Mutating a minibinder against an aldolase/citrate lyase family protein

The target, an aldolase/citrate lyase family protein from Gammaproteobacteria: MPGSDPRLLVKARTLPTDVVMIDLEDGVAPETRAATREAVARAVSEGGFGPREVVVRINALDTPYGADDLAAIAPAGPDAIVVP

The starting binder: MTVEEILARFPGAVAVRLKNGQTLIRFPKRADESEKPFVVVRVPLSDADLSDAGFRRTRARLRRAREEYPGFRVTAALGASPDAKARDRDWYPQ

Computed backbone of the complex, before any changes:
Amino acid sequence: MPGSDPRLLVKARTLPTDVVMIDLEDGVAPETRAATREAVARAVSEGGFGPREVVVRINALDTPYGADDLAAIAPAGPDAIVVP
Amino acid sequence: MTVEEILARFPGAVAVRLKNGQTLIRFPKRADESEKPFVVVRVPLSDADLSDAGFRRTRARLRRAREEYPGFRVTAALGASPDAKARDRDWYPQ
């Protein structure tokens, strides 16, 4: 699961980058999207990204997932959300 | 929940239309309002790519992007599309 892989979420905090974008849409199988949302919301709320801007791309609002993604991710405290 | 509801719930949040038609919601927690374009480096998710060697390759690519695109914000796209070049311009405000 791309956005929820714990190795990736741990390593992302140390990448030499200005922005980390965590993608809930591209490369995420539909049946795993709710679990990925939950794991990503936890990772964002836990913090640890330092000076890096944290951006989460959610699923489109005209899909079964988008509204729930937005509701879970916004309060987790990312610096930005991308809405397809 | 809708974009409009998020903007009402989070004072100071703004919605920005990107050139690719997507919407960026920026929250005021971090006020980097640079209009600099992004360069996007895909961070692949195979077991080999998530290995120590794979992450060394990814870190090298990110460092190279910072050197090659000094006017750009370097973005590590986790689990992102393989078409990272097209996405370099997609998050740029209209």

All structures and effects on binding described here come from computer prediction, not from laboratory tests.

1. Q: What is the predicted net effect on binding when the parent, the best binder so far, gains A76T?

A: No net effect. A76, in the binder's fourth strand, pairs through its backbone with target V19 and M21 and touches T17. Threonine only grazes these residues. The contacts do not explain why this costs nothing, and the parent stays.

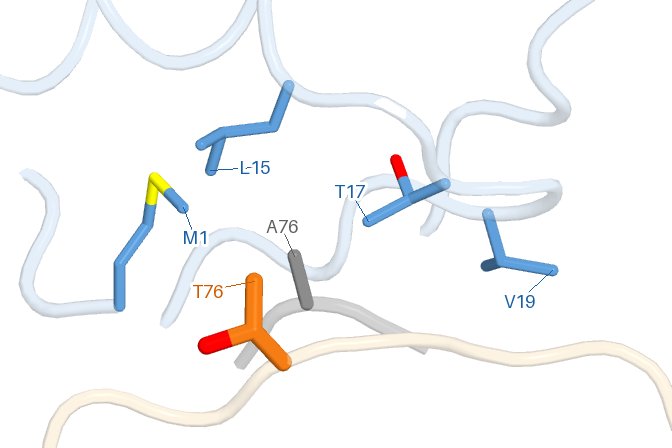
A76T, old side chain gray and new orange, with target L15, T17 and V19 in blue. These views use one predicted model apiece and draw its polar contacts as dashes; the discussion ignores those that don't recur across predictions.

2. Q: Does R63Y/V74N/A76W leave predicted affinity intact?

A: Yes, it is intact, and the parent stays. Binder position 63, in the third helix, loses target P16, while W76 reaches target L15. N74 and W76 both keep their backbone pairing, which may be why such different side chains fit.

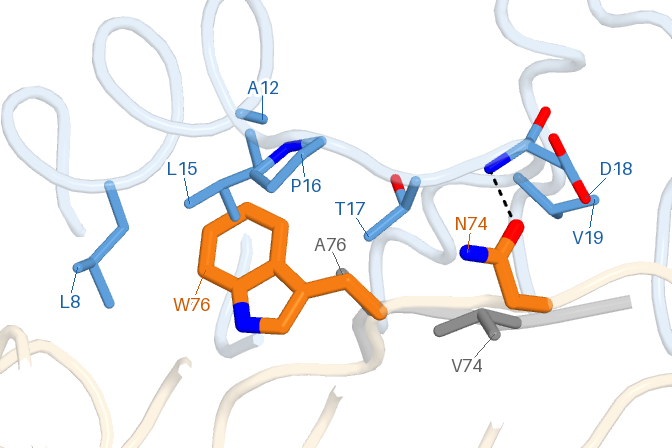
A76W and V74N beside target L15, T17, D18 and V19.

3. Q: Compared with the parent, does I25Y/T58V/A76M improve predicted binding?

A: No, binding is on a par. Y25, in the binder's second strand, still pairs with target I81. V58 meets target L15, and M76 spreads across target A12, L15, T17 and V20. Despite the extra nonpolar contact, the parent stays.

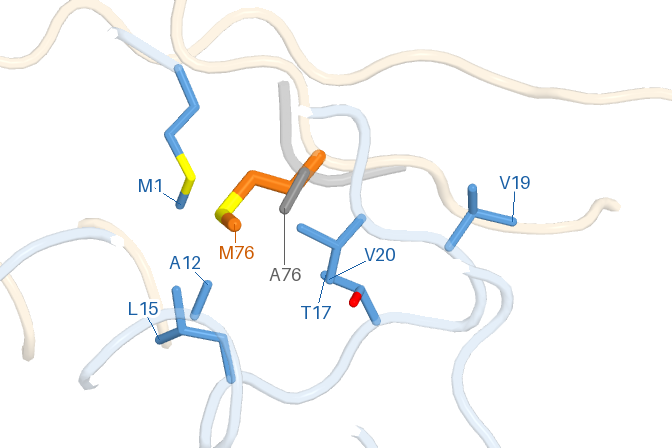
A76M with target A12, L15, T17 and V20.

4. Q: Is F72R/T75S predicted to be a help, a hindrance or neither?

A: Neither, really, so it is set aside. Binder loop position 72 only brushes target D18 with either residue, and arginine forms no salt bridge. S75 rests against target V19 as threonine does, suggesting the methyl group is dispensable.

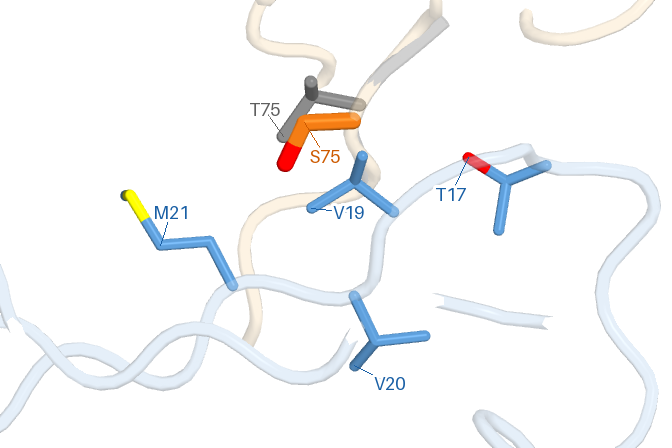
T75S near target V19 and M21.

5. Q: Does Q22D hurt predicted binding?

A: No, binding is essentially unchanged. In the binder's second strand, both residues lie against target V82 and P84. Aspartate makes no salt bridge to nearby target R57, perhaps because it is too short. The parent stays.

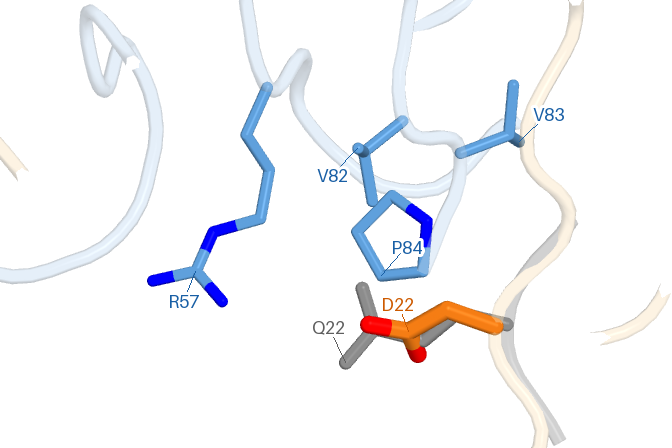
Q22D with target R57, V82 and P84.

6. Q: Is the binder predicted to bind worse after R66A?

A: No, it binds about the same. Alanine removes the third helix's salt bridge to target D18 and hydrogen bond to the target P16 backbone. These bonds may gain little over bonding with water. The parent stays.

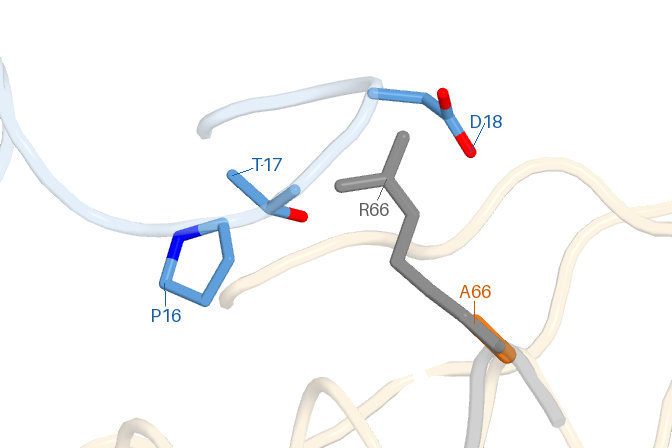
R66A opposite target P16, T17 and D18.

7. Q: What net effect on binding is predicted for A48L/G79T?

A: A net gain, making this variant the parent. Binder position 48, in the second helix, previously has no lasting contact and now bonds to target K11 through its backbone. Where the fourth strand's G79 only skims the target, T79 hydrogen bonds to both backbone and side chain of target D26. A hydroxyl suits that acidic loop, but either mutation could be responsible.

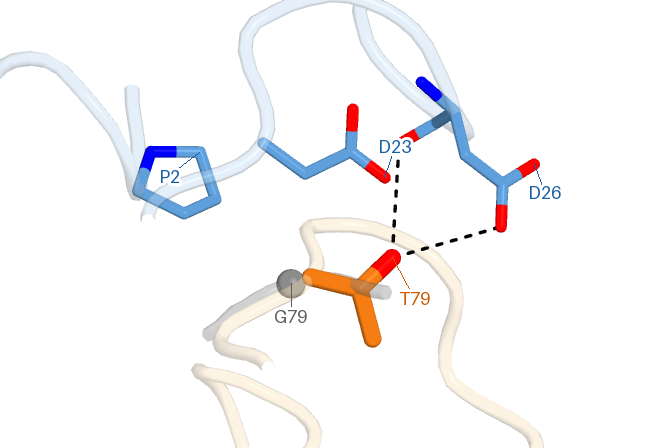
G79T with target D23 and D26.

8. Q: Does Q22Y/L62S leave predicted affinity intact?

A: No, affinity drops, and the variant is discarded. Y22 keeps the parent's contacts with target R57, V82 and P84. In the third helix, S62 trades leucine's contact with target L15, P16 and T17 for a hydrogen bond to the P16 backbone. Uncovering that largely nonpolar patch is the likelier cause, though neither mutation is tested alone.

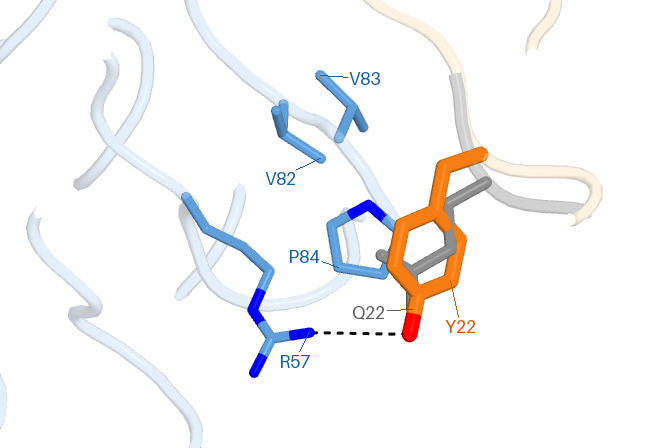
Q22Y beside target R57, V82 and P84.

9. Q: Does A77R improve predicted binding over the parent?

A: Yes, binding improves, and A77R is carried forward. Alanine, in the fourth strand, touches only target M21. Arginine keeps that contact and forms salt bridges with target D23 and D26. The two acids apparently outweigh both the nearby positive charge of target R57 and the loss of binder R42's bridge to D26.

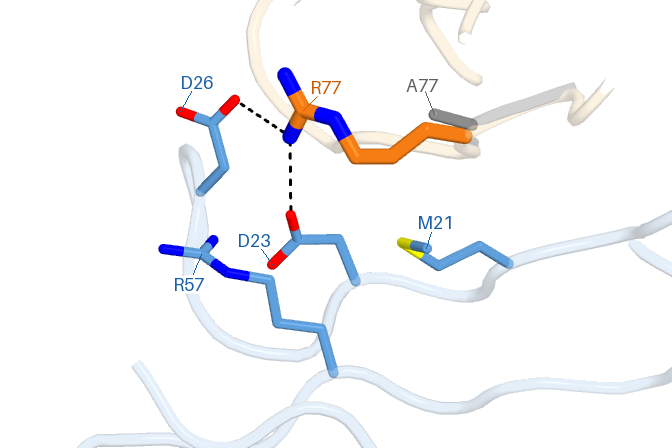
A77R among target M21, D23, D26 and R57.

10. Q: What is the predicted verdict on A76S/S81T: help, hindrance or neither?

A: A major hindrance, so the parent stays. S76 keeps its pairing with target V19 and M21, though a backbone bond to target T17 goes. Binder loop position 81 loses its contact with target D26, and T79 lies less closely against that residue. Since position 76 tolerates other residues, suspicion falls on S81T, without proof.

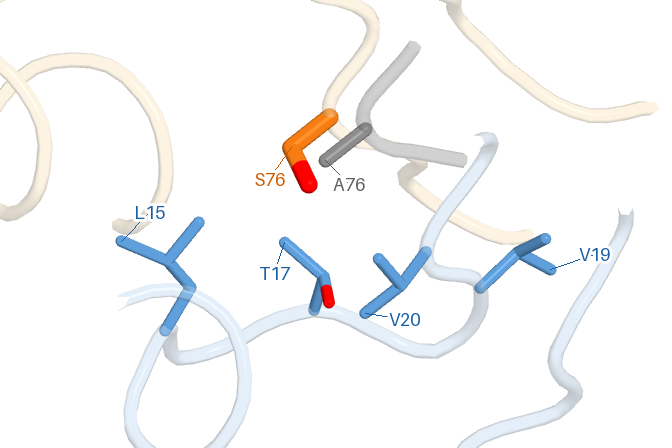
A76S with target L15, T17, V19 and V20.

11. Q: Does Q22E/I25V/E33R hurt predicted binding?

A: No, it helps, and this variant becomes the parent. E22 turns a hydrogen bond with target R57 into a salt bridge, while binder R42 regains target D26. V25 holds target I81 as isoleucine does, and loop residue R33, previously out of contact, just skims target E53 and D79. The charge pair at 22 is a plausible contributor, but is not isolated.

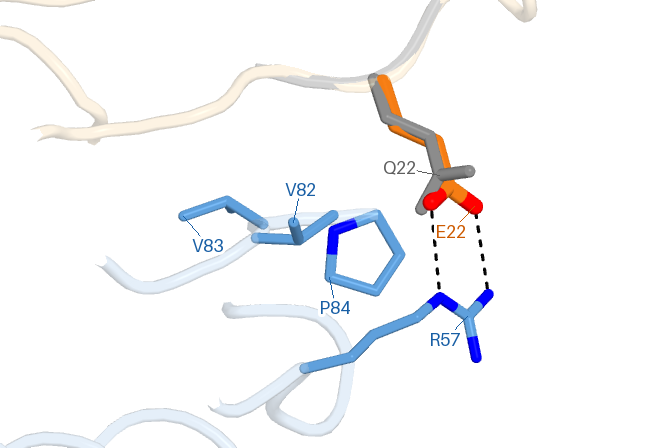
Q22E with target R57, V82 and P84.

12. Q: Does V74P make a worse binder in the prediction?

A: No, it binds about the same. Proline lacks a backbone NH, yet this fourth-strand position still bonds to target T17, D18 and V19, presumably through its carbonyl. The parent stays.

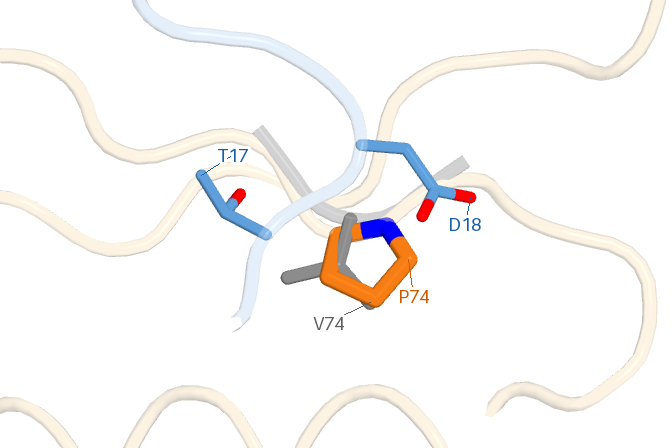
V74P next to target T17 and D18.

13. Q: What is the predicted net effect of R26F/V74P on binding?

A: A large net loss, and the variant is discarded. The binder shifts on the target, and P74 loses valine's bonds to target T17, D18 and V19. Since V74P alone is neutral, R26F or the combination is implicated. Local contacts do not say why: second-strand position 26 only brushes target D79 and A80 either way.

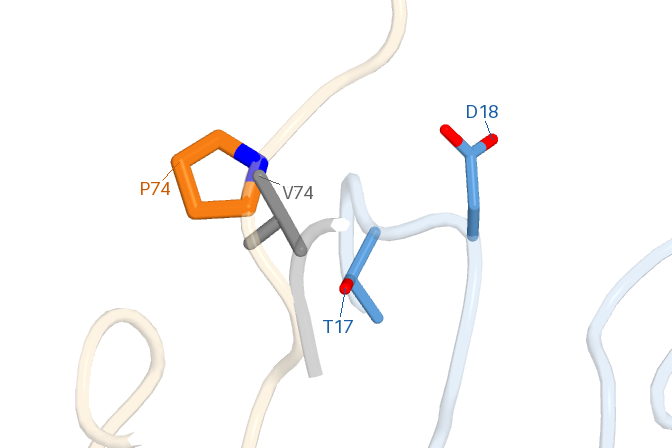
V74P, from R26F/V74P, with target T17 and D18.

14. Q: Is predicted affinity intact after R73V/V74N?

A: No, it drops sharply, so the parent stays. R73, in the fourth strand, lies along target D18 and V19 and forms a salt bridge with target E53. Short, uncharged valine keeps almost none of this. N74 retains the backbone bonds and is tolerated in variant 2, so losing arginine is the probable cause.

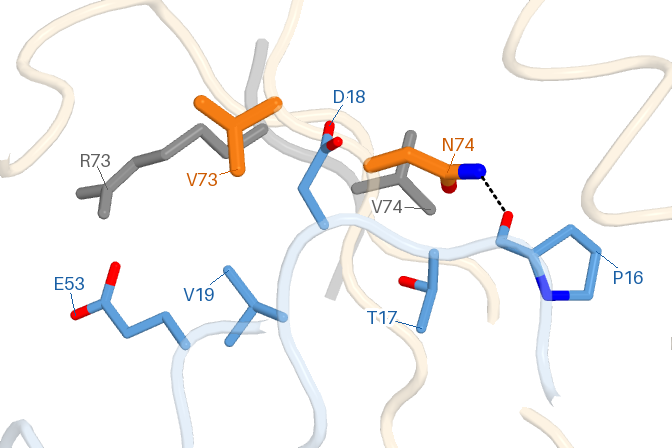
R73V/V74N with target D18, V19 and E53.

15. Q: Is F55Y/S81N predicted to bind better than the parent?

A: No, it is on a par. Y55, in the third helix, keeps phenylalanine's contact with target K11 and L15 and adds a hydrogen bond to target T14. N81 stays against target D26 and adds hydrogen bonds to it. The extra bonds bring no clear gain, and the parent stays.

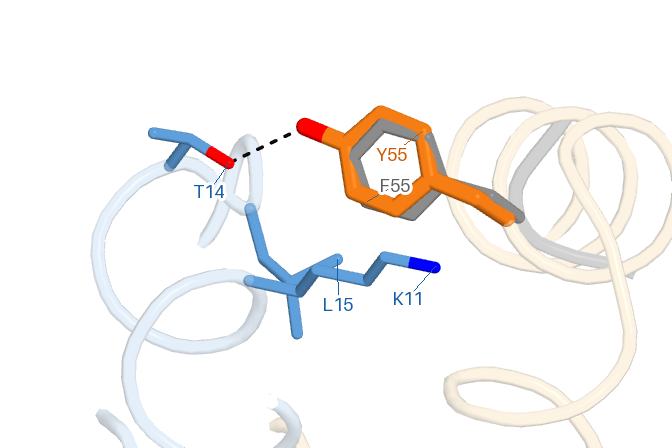
F55Y with target K11, T14 and L15.

16. Q: Is R30A expected to help binding, hinder it or do neither?

A: Neither. This binder loop arginine forms a salt bridge with target D79 in the starting design but has no lasting contact in the parent, so there seems little to lose. Alanine touches D79, and the parent stays.

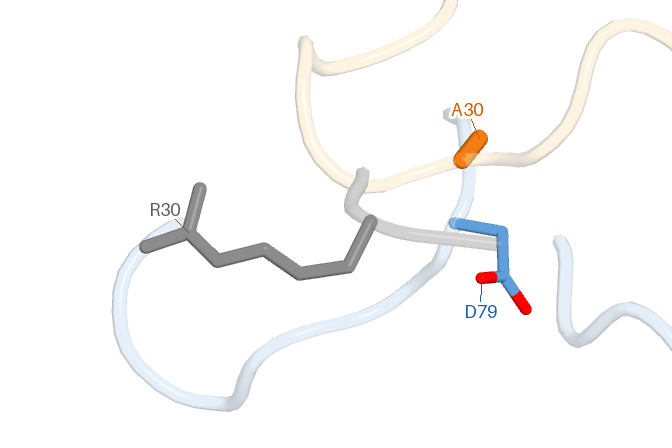
R30A near target D79, with the old binder laid onto the new pose.

17. Q: Does E22Q/L62W/S81V hurt predicted binding?

A: Yes, severely, and the variant is discarded. Q22 reduces the salt bridge with target R57 to a hydrogen bond. W62 keeps target P16 and T17 but loses L15, and V81 hardly reaches target D26. All three may contribute. Valine, like threonine in variant 10, branches close to the backbone, which may suit position 81 poorly.

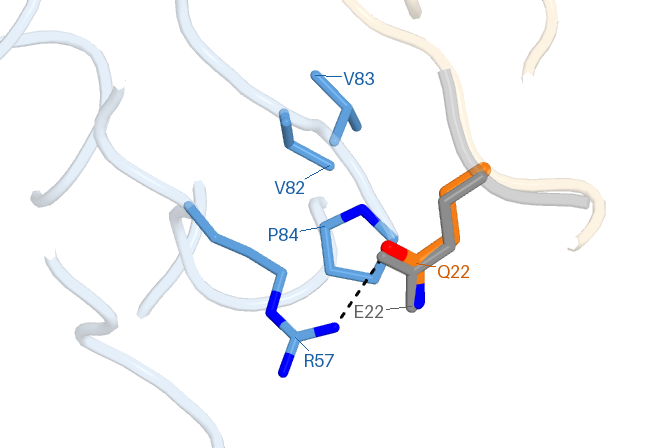
E22Q beside target R57, V82 and P84.

The best design is variant 11, which carries Q22E/I25V/E33R/A48L/A77R/G79T and is predicted, with a confidently modelled interface, to bind far better than the start: MTVEEILARFPGAVAVRLKNGETLVRFPKRADRSEKPFVVVRVPLSDLDLSDAGFRRTRARLRRAREEYPGFRVTARLTASPDAKARDRDWYPQ

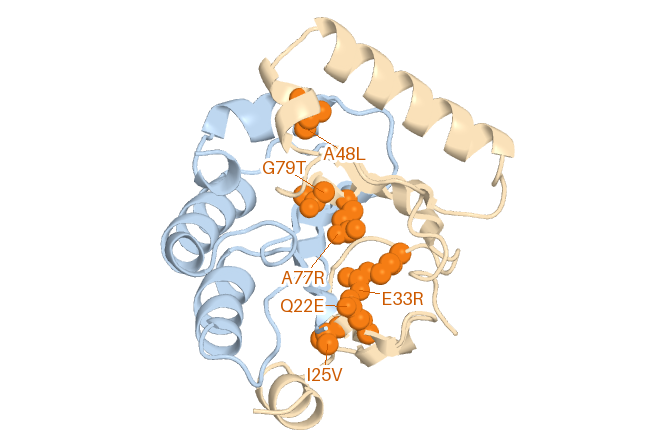
The final complex, target pale blue and binder pale orange, with side chains that differ from the start as orange spheres.

What does this target want from a binder? The predictions favor backbone pairing along two strands: binder 74, 76 and 78 with target D18 to D23, and binder 23, 25 and 27 with target V83, I81 and D79. Side chains at 25, 74 and 76 can vary, though adding bulk brings no gain.

Around that framework, they favor matched charges. Arginine at 77 facing target D23 and D26 is the only gain traced to one mutation. Arginine at 73 facing target E53 looks worth keeping, whereas binder R66 is dispensable. Glutamate at 22 by target R57, threonine at 79 by target D26, and leucine at 48 each arrive in improved variants, alongside other mutations. Nonpolar cover of target L15 and P16 also appears useful, from leucine at 62 and an aromatic ring at 55. At 81, serine or asparagine maintains contact with target D26.

The predictions disfavor variants with threonine or valine at 81, serine or tryptophan at 62, valine at 73, or phenylalanine at 26, although each is seen only in combination with other mutations.